How can a small protein grip a surface where greasy side chains lie among charged and polar ones? It must cover the nonpolar patches while giving a new partner to each polar group it takes away from water. Here the surface belongs to a putative bacterial pre-16S rRNA nuclease, and the binder is a helical miniprotein of 68 residues.

Target: MQAISNIIGLDIGDSRTGVSMANTIARIASPLTVIECSTVNLPDDLLKLVKEYSPVALVAGLPKGLSGQDTAQTKHIIQIVDTLKRVINLPIFTQDEANTSKQAEEELRSKGKPYRKGDIDALAATYILQDFIDSRLDNVFIDNKLTQE

Starting binder: QEMSEEELRRFFRERLRRYLRERGVSLSEEEIEEIVQTMVNFTKFNFLDVDDEEDIARKFKKMVKRLQ

This is the structural model for those sequences.
């Protein structure tokens, strides 16, 4: 039987970061919060969440072009993730994604109620984390530990 | 109408237990509370309207299927 472990998902942006969370047993991602900060200040704010929720890993969305190609935004996010890896002593995985913010916005718009831009970011982080769980978690989580591939 | 987080939990827990009972599905208490908290979070982020019974049922179905 596995112990319950939290995983945090991130949709990193220049002025906001959407945050989601799931556990390794239920495998259901949900929106958690939105960090309203620049990427320079992001490590300090993430350390607070790590202290509060004790995740065993982070998953950051890595925006790609529609054909899977790296873009300037891809390279920008890679640099931010490299900085986070030096500051946060946890595994940080990247999850290739395209159009998650558009998908989140379309879903929120379909509800017909007001929403905030931060809601888009939190839901995009939820989609990113759920995709990681559905496609990769069994491959990297062995004996209640995460292993790199 | 604004429901507190505790009121939302009770609202979704009651409905989830009814949903499970009607379908003969058994989940652990930990699994039930995870789904309940997820629904609360979706409501807080405007992804879910508590009055939209069809959407609630669709989300329950999706989450229960993931726990199989």
């Amino acid at each position: 039987m596995q112990a319950i472990s939290n995983i945090i998902g991130l949709d990193i942006g220049d002025s906001r970061t959407g945050v989601s969370m799931a556990n390794t047993i239920a495998r259901i991602a949900s929106p958690l919060t939105v960090i309203e900060c620049s990427t320079v200040n992001l490590p300090d704010d993430l350390l607070k969440l790590v202290k509060e929720y004790s995740p065993v890993a982070l998953v950051a969305g890595l925006p790609k072009g529609l054909s899977g190609q790296d873009t300037a935004q891809t390279k920008h996010i890679i640099q931010i993730v490299d900085t986070l890896k030096r500051v946060i002593n946890l595994p940080i995985f990247t999850q290739d994604e395209a159009n998650t913010s558009k998908q989140a916005e379309e879903e929120l718009r379909s509800k017909g109620k007001p929403y905030r831009k931060g809601d888009i970011d939190a839901l995009a982080a939820t989609y990113i984390l759920q995709d990681f769980i559905d496609s990769r978690l069994d491959n990297v989580f062995i004996d209640n530990k995460l292993t790199q591939e | 109408q604004e429901m507190s987080e505790e009121e939302l939990r009770r609202f979704f827990r009651e409905r989830l237990r009814r949903y499970l009972r009607e379908r003969g599905v058994s989940l652990s208490e930990e699994e039930i509370e995870e789904i309940v908290q997820t629904m609360v979070n979706f409501t807080k982020f405007n992804f879910l309207d508590v009055d939209d019974e069809e959407d609630i049922a669709r989300k329950f179905k999706k989450m229960v299927k993931r726990l199989q």

All structures and binding outcomes here come from computer prediction, not from measurement. Each step makes mutations in the template, the best binder so far.

## Step 1: Position 45

Binder Phe45 lies against the target's Pro31, Leu32, Thr33, Asp119 and Ala122. What happens with leucine in place of Phe45?

Prediction: Affinity falls sharply. The binder has no reliable placement, which suggests that leucine cannot fill in for the broad ring.

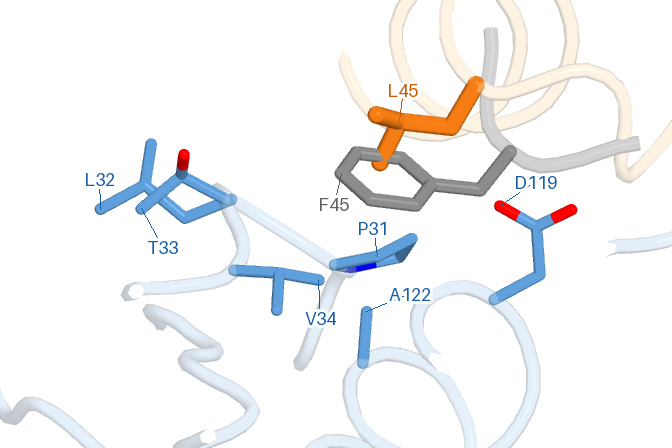
Leucine (orange) in place of Phe45 (gray), with target residues including Pro31, Asp119 and Ala122 (blue). Only one of the repeated predictions is pictured each time, with dashes for its possible hydrogen bonds; only those that persist from model to model count as bonds in the text.

## Step 2: Position 41

Binder Asn41 hydrogen-bonds to the target's Ser30 and Pro31 backbone. How does threonine in place of Asn41 fare?

Prediction: Affinity falls, and the binding geometry is uncertain. Threonine probably cannot reproduce the amide's hydrogen bonds.

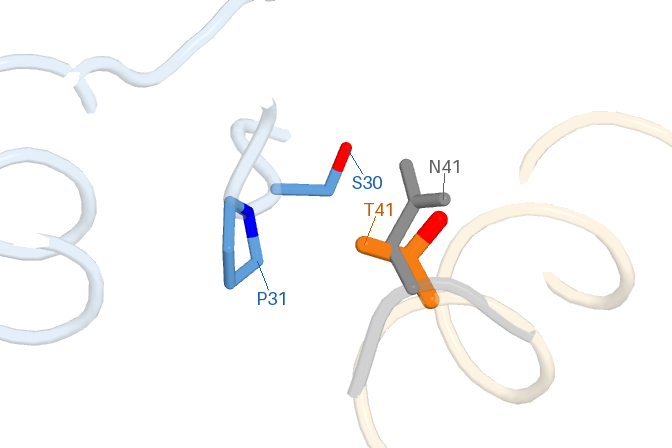
Threonine in place of Asn41, beside target Ser30 and Pro31.

## Step 3: Positions 30 and 60

Consider glutamine in place of Glu30 and methionine in place of Phe60. Neither old residue steadily touches the target. What follows?

Prediction: Affinity rises, and both mutations enter the template. Gln30 now rests on target Ile4, while Met60 makes no steady contact. Either mutation could be responsible.

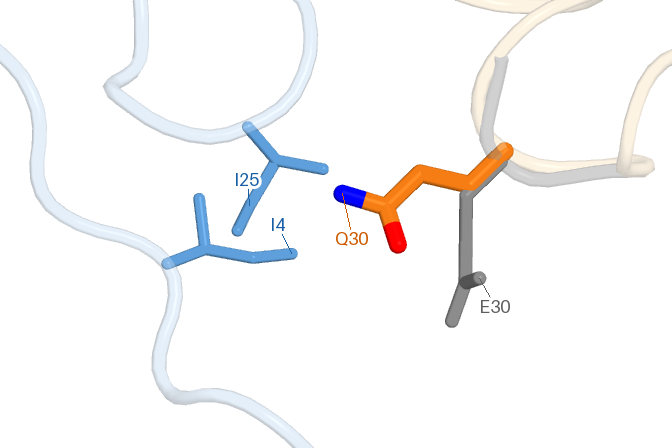
Glutamine in place of Glu30, near target Ile4 and Ile25.

## Step 4: Position 44

Binder Lys44 makes a backbone hydrogen bond with target Arg116. What does tryptophan in place of Lys44 do?

Prediction: Affinity holds about level, and the template keeps lysine. The bond persists, presumably because it does not need this side chain.

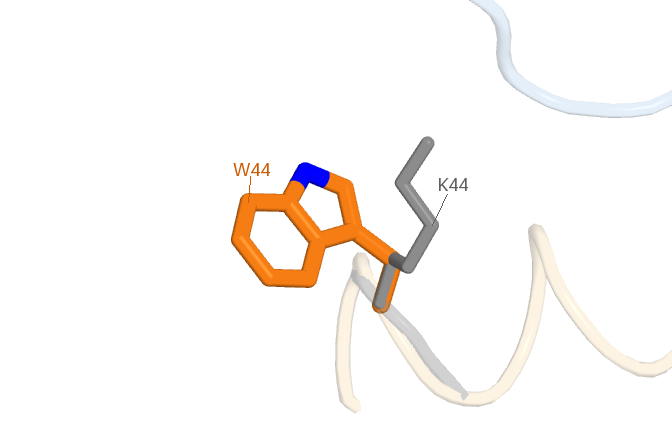
Tryptophan in place of Lys44, with no target residue near enough to show.

## Step 5: Position 45 again

Phe45 spans the target's Pro31 to Thr33, Asp119 and Ala122. What about valine in place of Phe45?

Prediction: Affinity falls. Valine reaches only Pro31 and Asp119, and binder Phe47 trades its backbone hydrogen bond to target Lys111 for packing. Valine seems too small, though size alone does not explain why leucine fares worse.

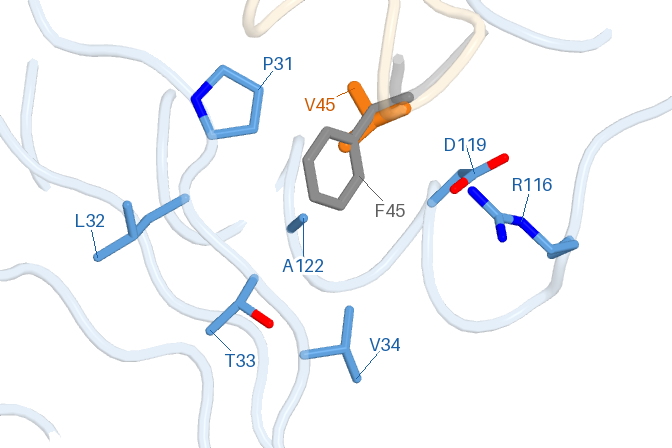
Valine in place of Phe45, with target Pro31, Thr33, Asp119 and Ala122.

## Step 6: Positions 34, 38, 46 and 66

On the target, the binder's Glu34 contacts Asn23 and Ala26; its Thr38, Ile28 and Ser30; its Asn46, Asp119; and its Arg66, Gln130 and Asp134. What if serine, isoleucine, glycine and alanine, respectively, take their places?

Prediction: Together they make affinity fall. Ser34 still bonds to Asn23 and Ile38 touches Ile28, but the Asp119 hydrogen bond and Asp134 salt bridge vanish. Either loss might contribute.

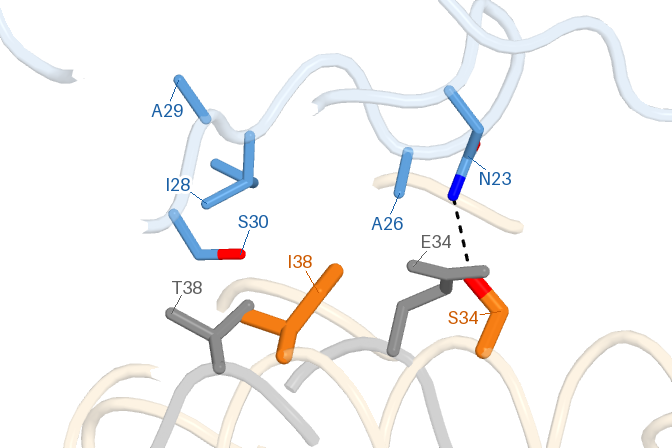
Isoleucine in place of Thr38 and serine in place of Glu34, near target Asn23, Ile28 and Ser30.

## Step 7: Positions 34, 47, 55 and 67

Binder Glu34 bonds to target Asn23, Phe47 lies against a patch including target Leu108 and Leu123, Asp55 pairs with target Lys111, and Leu67 meets target Ala26 and Ile28. How do aspartate, methionine, leucine and serine fare in their respective places?

Prediction: Affinity falls. Met47 still touches Leu123, but the other new residues make little or no contact, and the binder shifts. The cost may be shared among several mutations.

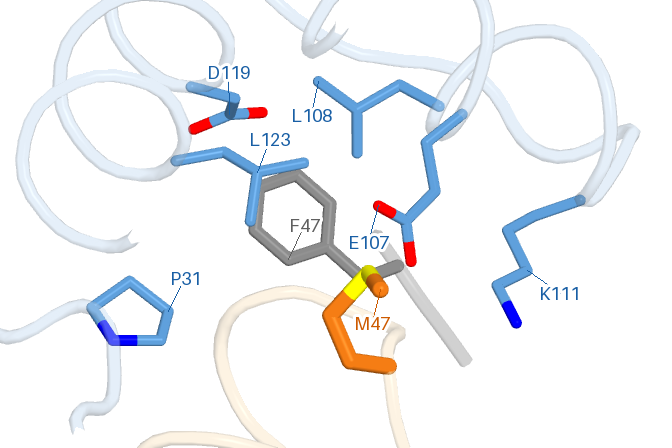
Methionine in place of Phe47, near target Glu107, Lys111 and Leu123.

## Step 8: Position 46

From a binder loop, Asn46 hydrogen-bonds to target Asp119. What comes of glycine in place of Asn46 alone?

Prediction: Affinity falls steeply. That bond disappears, as do binder Lys44's bond to target Arg116 and binder Asp49's packing against target Lys113. Glycine probably loosens the loop as well as removing the amide.

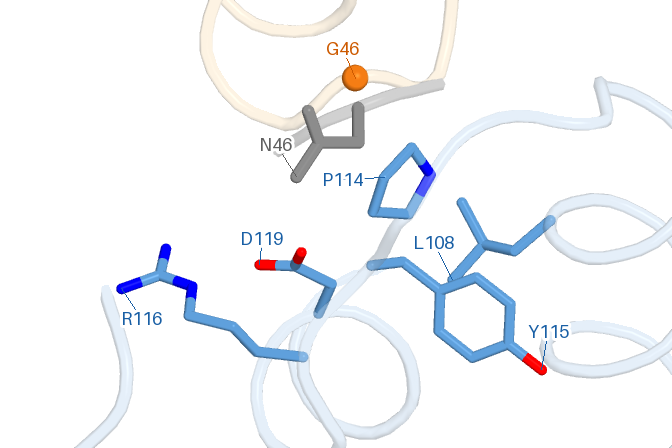
Glycine in place of Asn46, near target Arg116 and Asp119.

## Step 9: Position 38

Thr38, on the binder's second helix, sits against target Ile28 and Ser30. What about isoleucine in place of Thr38 alone?

Prediction: Affinity rises, so the template takes Ile38. Its partners are unchanged, but a larger nonpolar side chain plausibly suits Ile28 better. Nearby contacts rearrange: binder Arg66 gains target Ile28 and the Arg27 backbone, while binder Asn41 loses its bond to target Pro31.

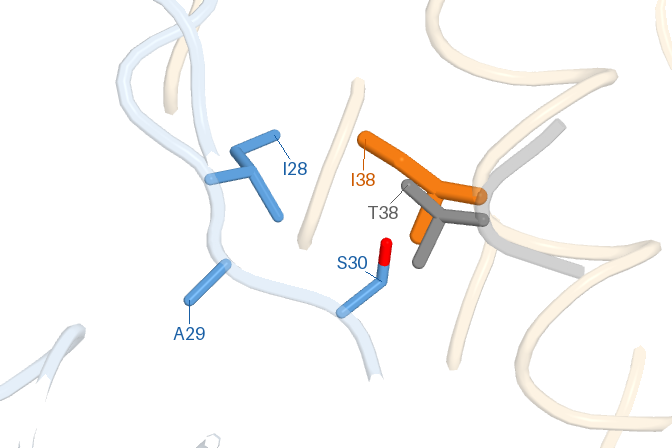
Isoleucine in place of Thr38, beside target Ile28, Ala29 and Ser30.

## Step 10: Position 47

Binder Phe47 now leans on target Glu107, Lys111 and Leu123. What does valine in place of Phe47 bring?

Prediction: A rise in affinity, and Val47 is carried forward. It keeps Leu123 and makes a backbone hydrogen bond with Lys111. Less bulk may let the loop settle closer.

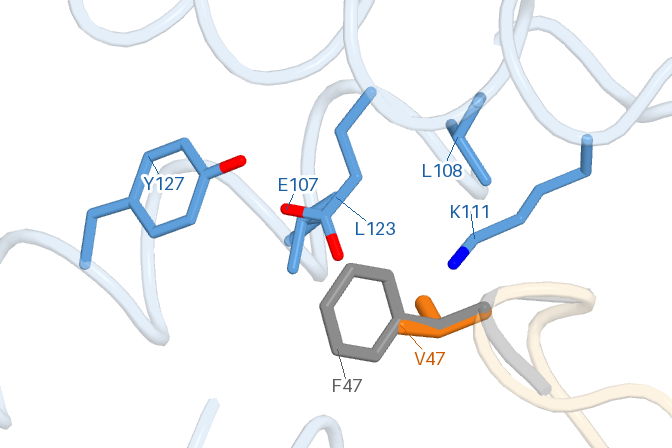
Valine in place of Phe47, near target Lys111 and Leu123.

## Step 11: Positions 42, 46, 63 and 65

Binder Phe42 covers target Ser30 and Pro31, Asn46 bonds to target Asp119, Met63 touches target Ile28, and Lys65 has no steady partner. What if tyrosine, glycine, arginine and glutamate replace them, in that order?

Prediction: Affinity falls a long way. Tyr42 adds a hydrogen bond to the target's Ala29 backbone and Arg63 keeps Ile28, but the Asp119 bond is gone. Step 8 makes glycine the leading suspect.

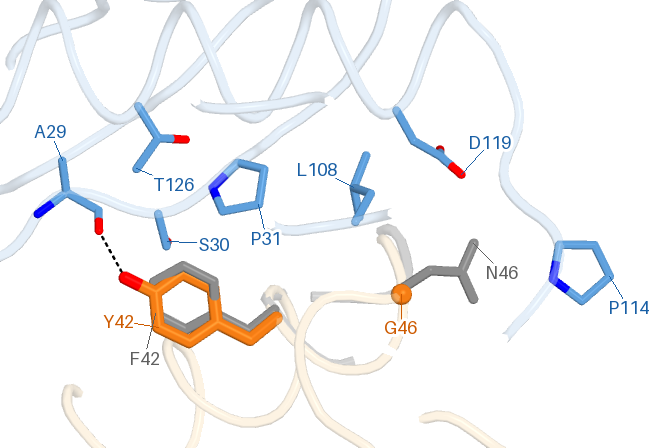
Tyrosine in place of Phe42 and glycine in place of Asn46, with target Ala29, Pro31 and Asp119.

## Step 12: Position 46 again

With Ile38 and Val47 in the template, Asn46 still bonds to target Asp119. How does glycine in place of Asn46 fare now?

Prediction: Affinity falls, though less steeply than in step 8. The same contacts go, supporting the idea that asparagine anchors the loop.

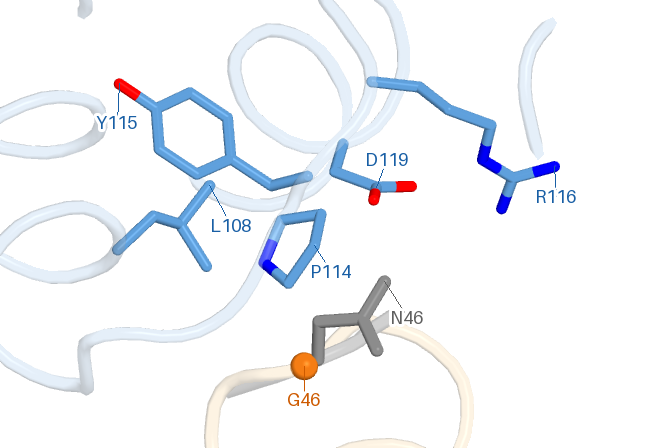
Glycine in place of Asn46, near target Leu108, Arg116 and Asp119.

## Step 13: Position 34

Binder Glu34 hydrogen-bonds to target Asn23. What happens with serine in place of Glu34 alone?

Prediction: Affinity scarcely moves, and the template stands. Serine also bonds to Asn23, so the charge appears dispensable.

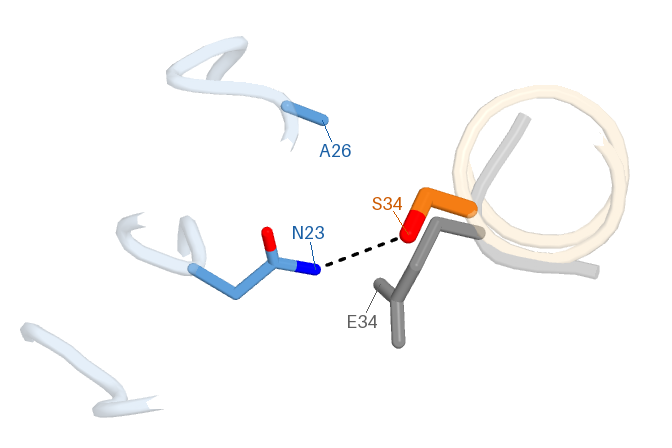
Serine in place of Glu34, beside target Asn23 and Ala26.

## Step 14: Positions 34, 56, 61 and 63

Take serine in place of Glu34, alanine in place of Ile56, valine in place of Lys61 and lysine in place of Met63. Only Glu34 and Met63 have steady target partners, Asn23 and Ile28 respectively. What results?

Prediction: Affinity rises, making this the template. Both partners are kept, and binder Glu31, Met60 and Val64 newly meet target Ile25, Ile28 and Ala26, respectively. Target Lys111 loses its salt bridge with binder Asp55 but escapes the like charge of binder Lys59. The added packing may explain the gain, though no single mutation can be credited.

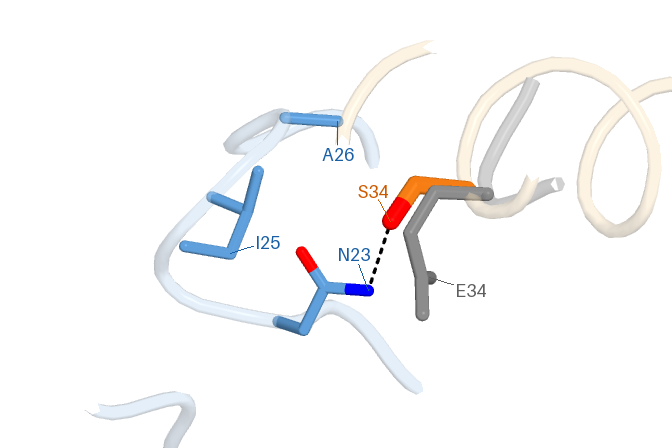
Serine in place of Glu34, with target Asn23, Ile25 and Ala26.

## Step 15: Positions 23 and 29

The binder's Arg23 and Glu29 make no lasting target contact. What about asparagine in place of Arg23 and glutamine in place of Glu29?

Prediction: Affinity stays much the same, probably because the new residues do not engage the target either. Neither is kept.

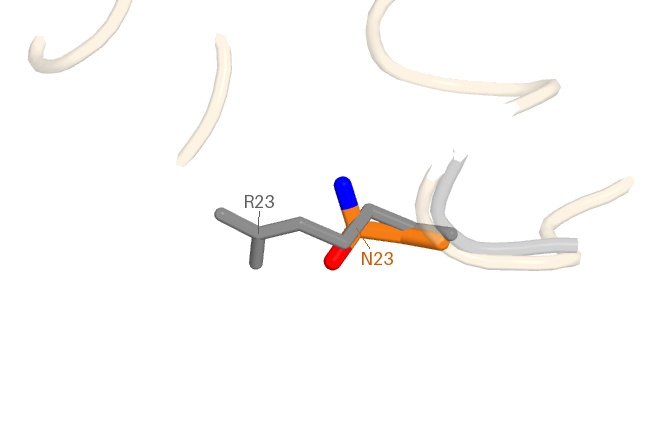
Asparagine in place of binder Arg23, with no target residue close enough to draw.

## Step 16: Positions 30, 38, 44 and 45

Binder Gln30 and Lys44 only graze the target, Ile38 rests on target Ile28 and Ser30, and Phe45 covers the patch around target Pro31 and Ala122. What follows from glutamate in place of Gln30, arginine in place of Ile38, leucine in place of Lys44 and asparagine in place of Phe45?

Prediction: Affinity falls heavily, and no dependable complex emerges. Putting polar groups at the packing positions 38 and 45 is a likely cause.

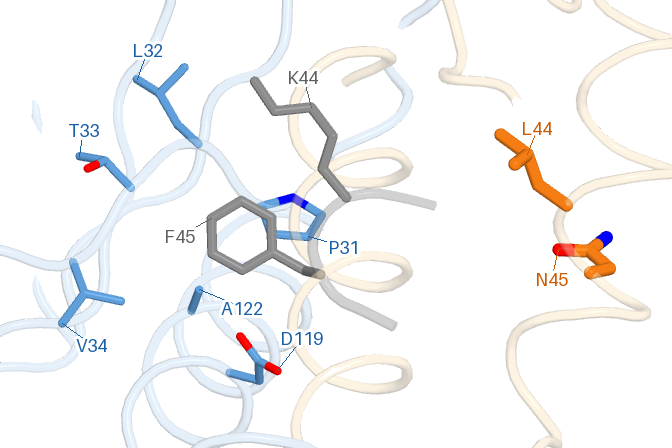
Asparagine in place of Phe45 and leucine in place of Lys44, overlaid on the template's pose near target Pro31, Asp119 and Ala122.

## What this target wants

The best design comes from step 14, with a confidently modelled interface and predicted affinity far above the start. It carries Gln30, Ser34, Ile38, Val47, Ala56, Met60, Val61 and Lys63.

Final binder: QEMSEEELRRFFRERLRRYLRERGVSLSEQEIESIVQIMVNFTKFNVLDVDDEEDAARKMVKKVKRLQ

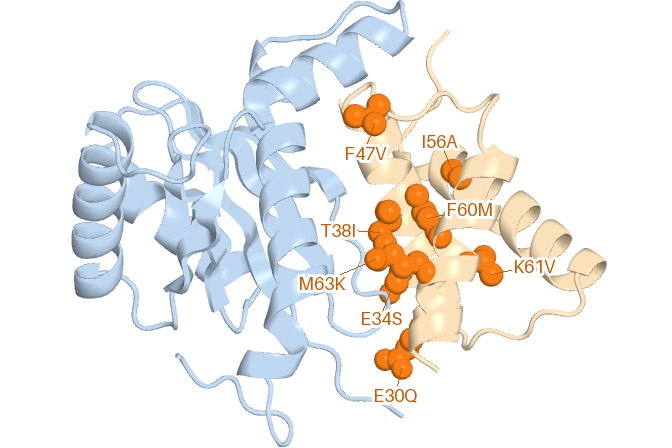
The final complex, with the target pale blue, the binder pale orange and mutated side chains as orange spheres.

The predictions favor a binder helix laid along the target's Ile28 to Thr33, presenting nonpolar isoleucine at 38, a hydrogen-bonding amide at 41 and a broad aromatic ring at 45. Binder Phe42 packs alongside, though it is never mutated alone. In the following loop, they favor asparagine at 46 for target Asp119, and compact valine over phenylalanine at 47, against target Leu123. The binder's third helix adds packing over target Ala26 to Ile28, while position 34 can reach target Asn23 with either serine or glutamate.

They disfavor smaller side chains at binder position 45, threonine at 41 and glycine at 46. Bulk has to be judged site by site: giving up a ring lowers predicted affinity at 45 and raises it just two residues away.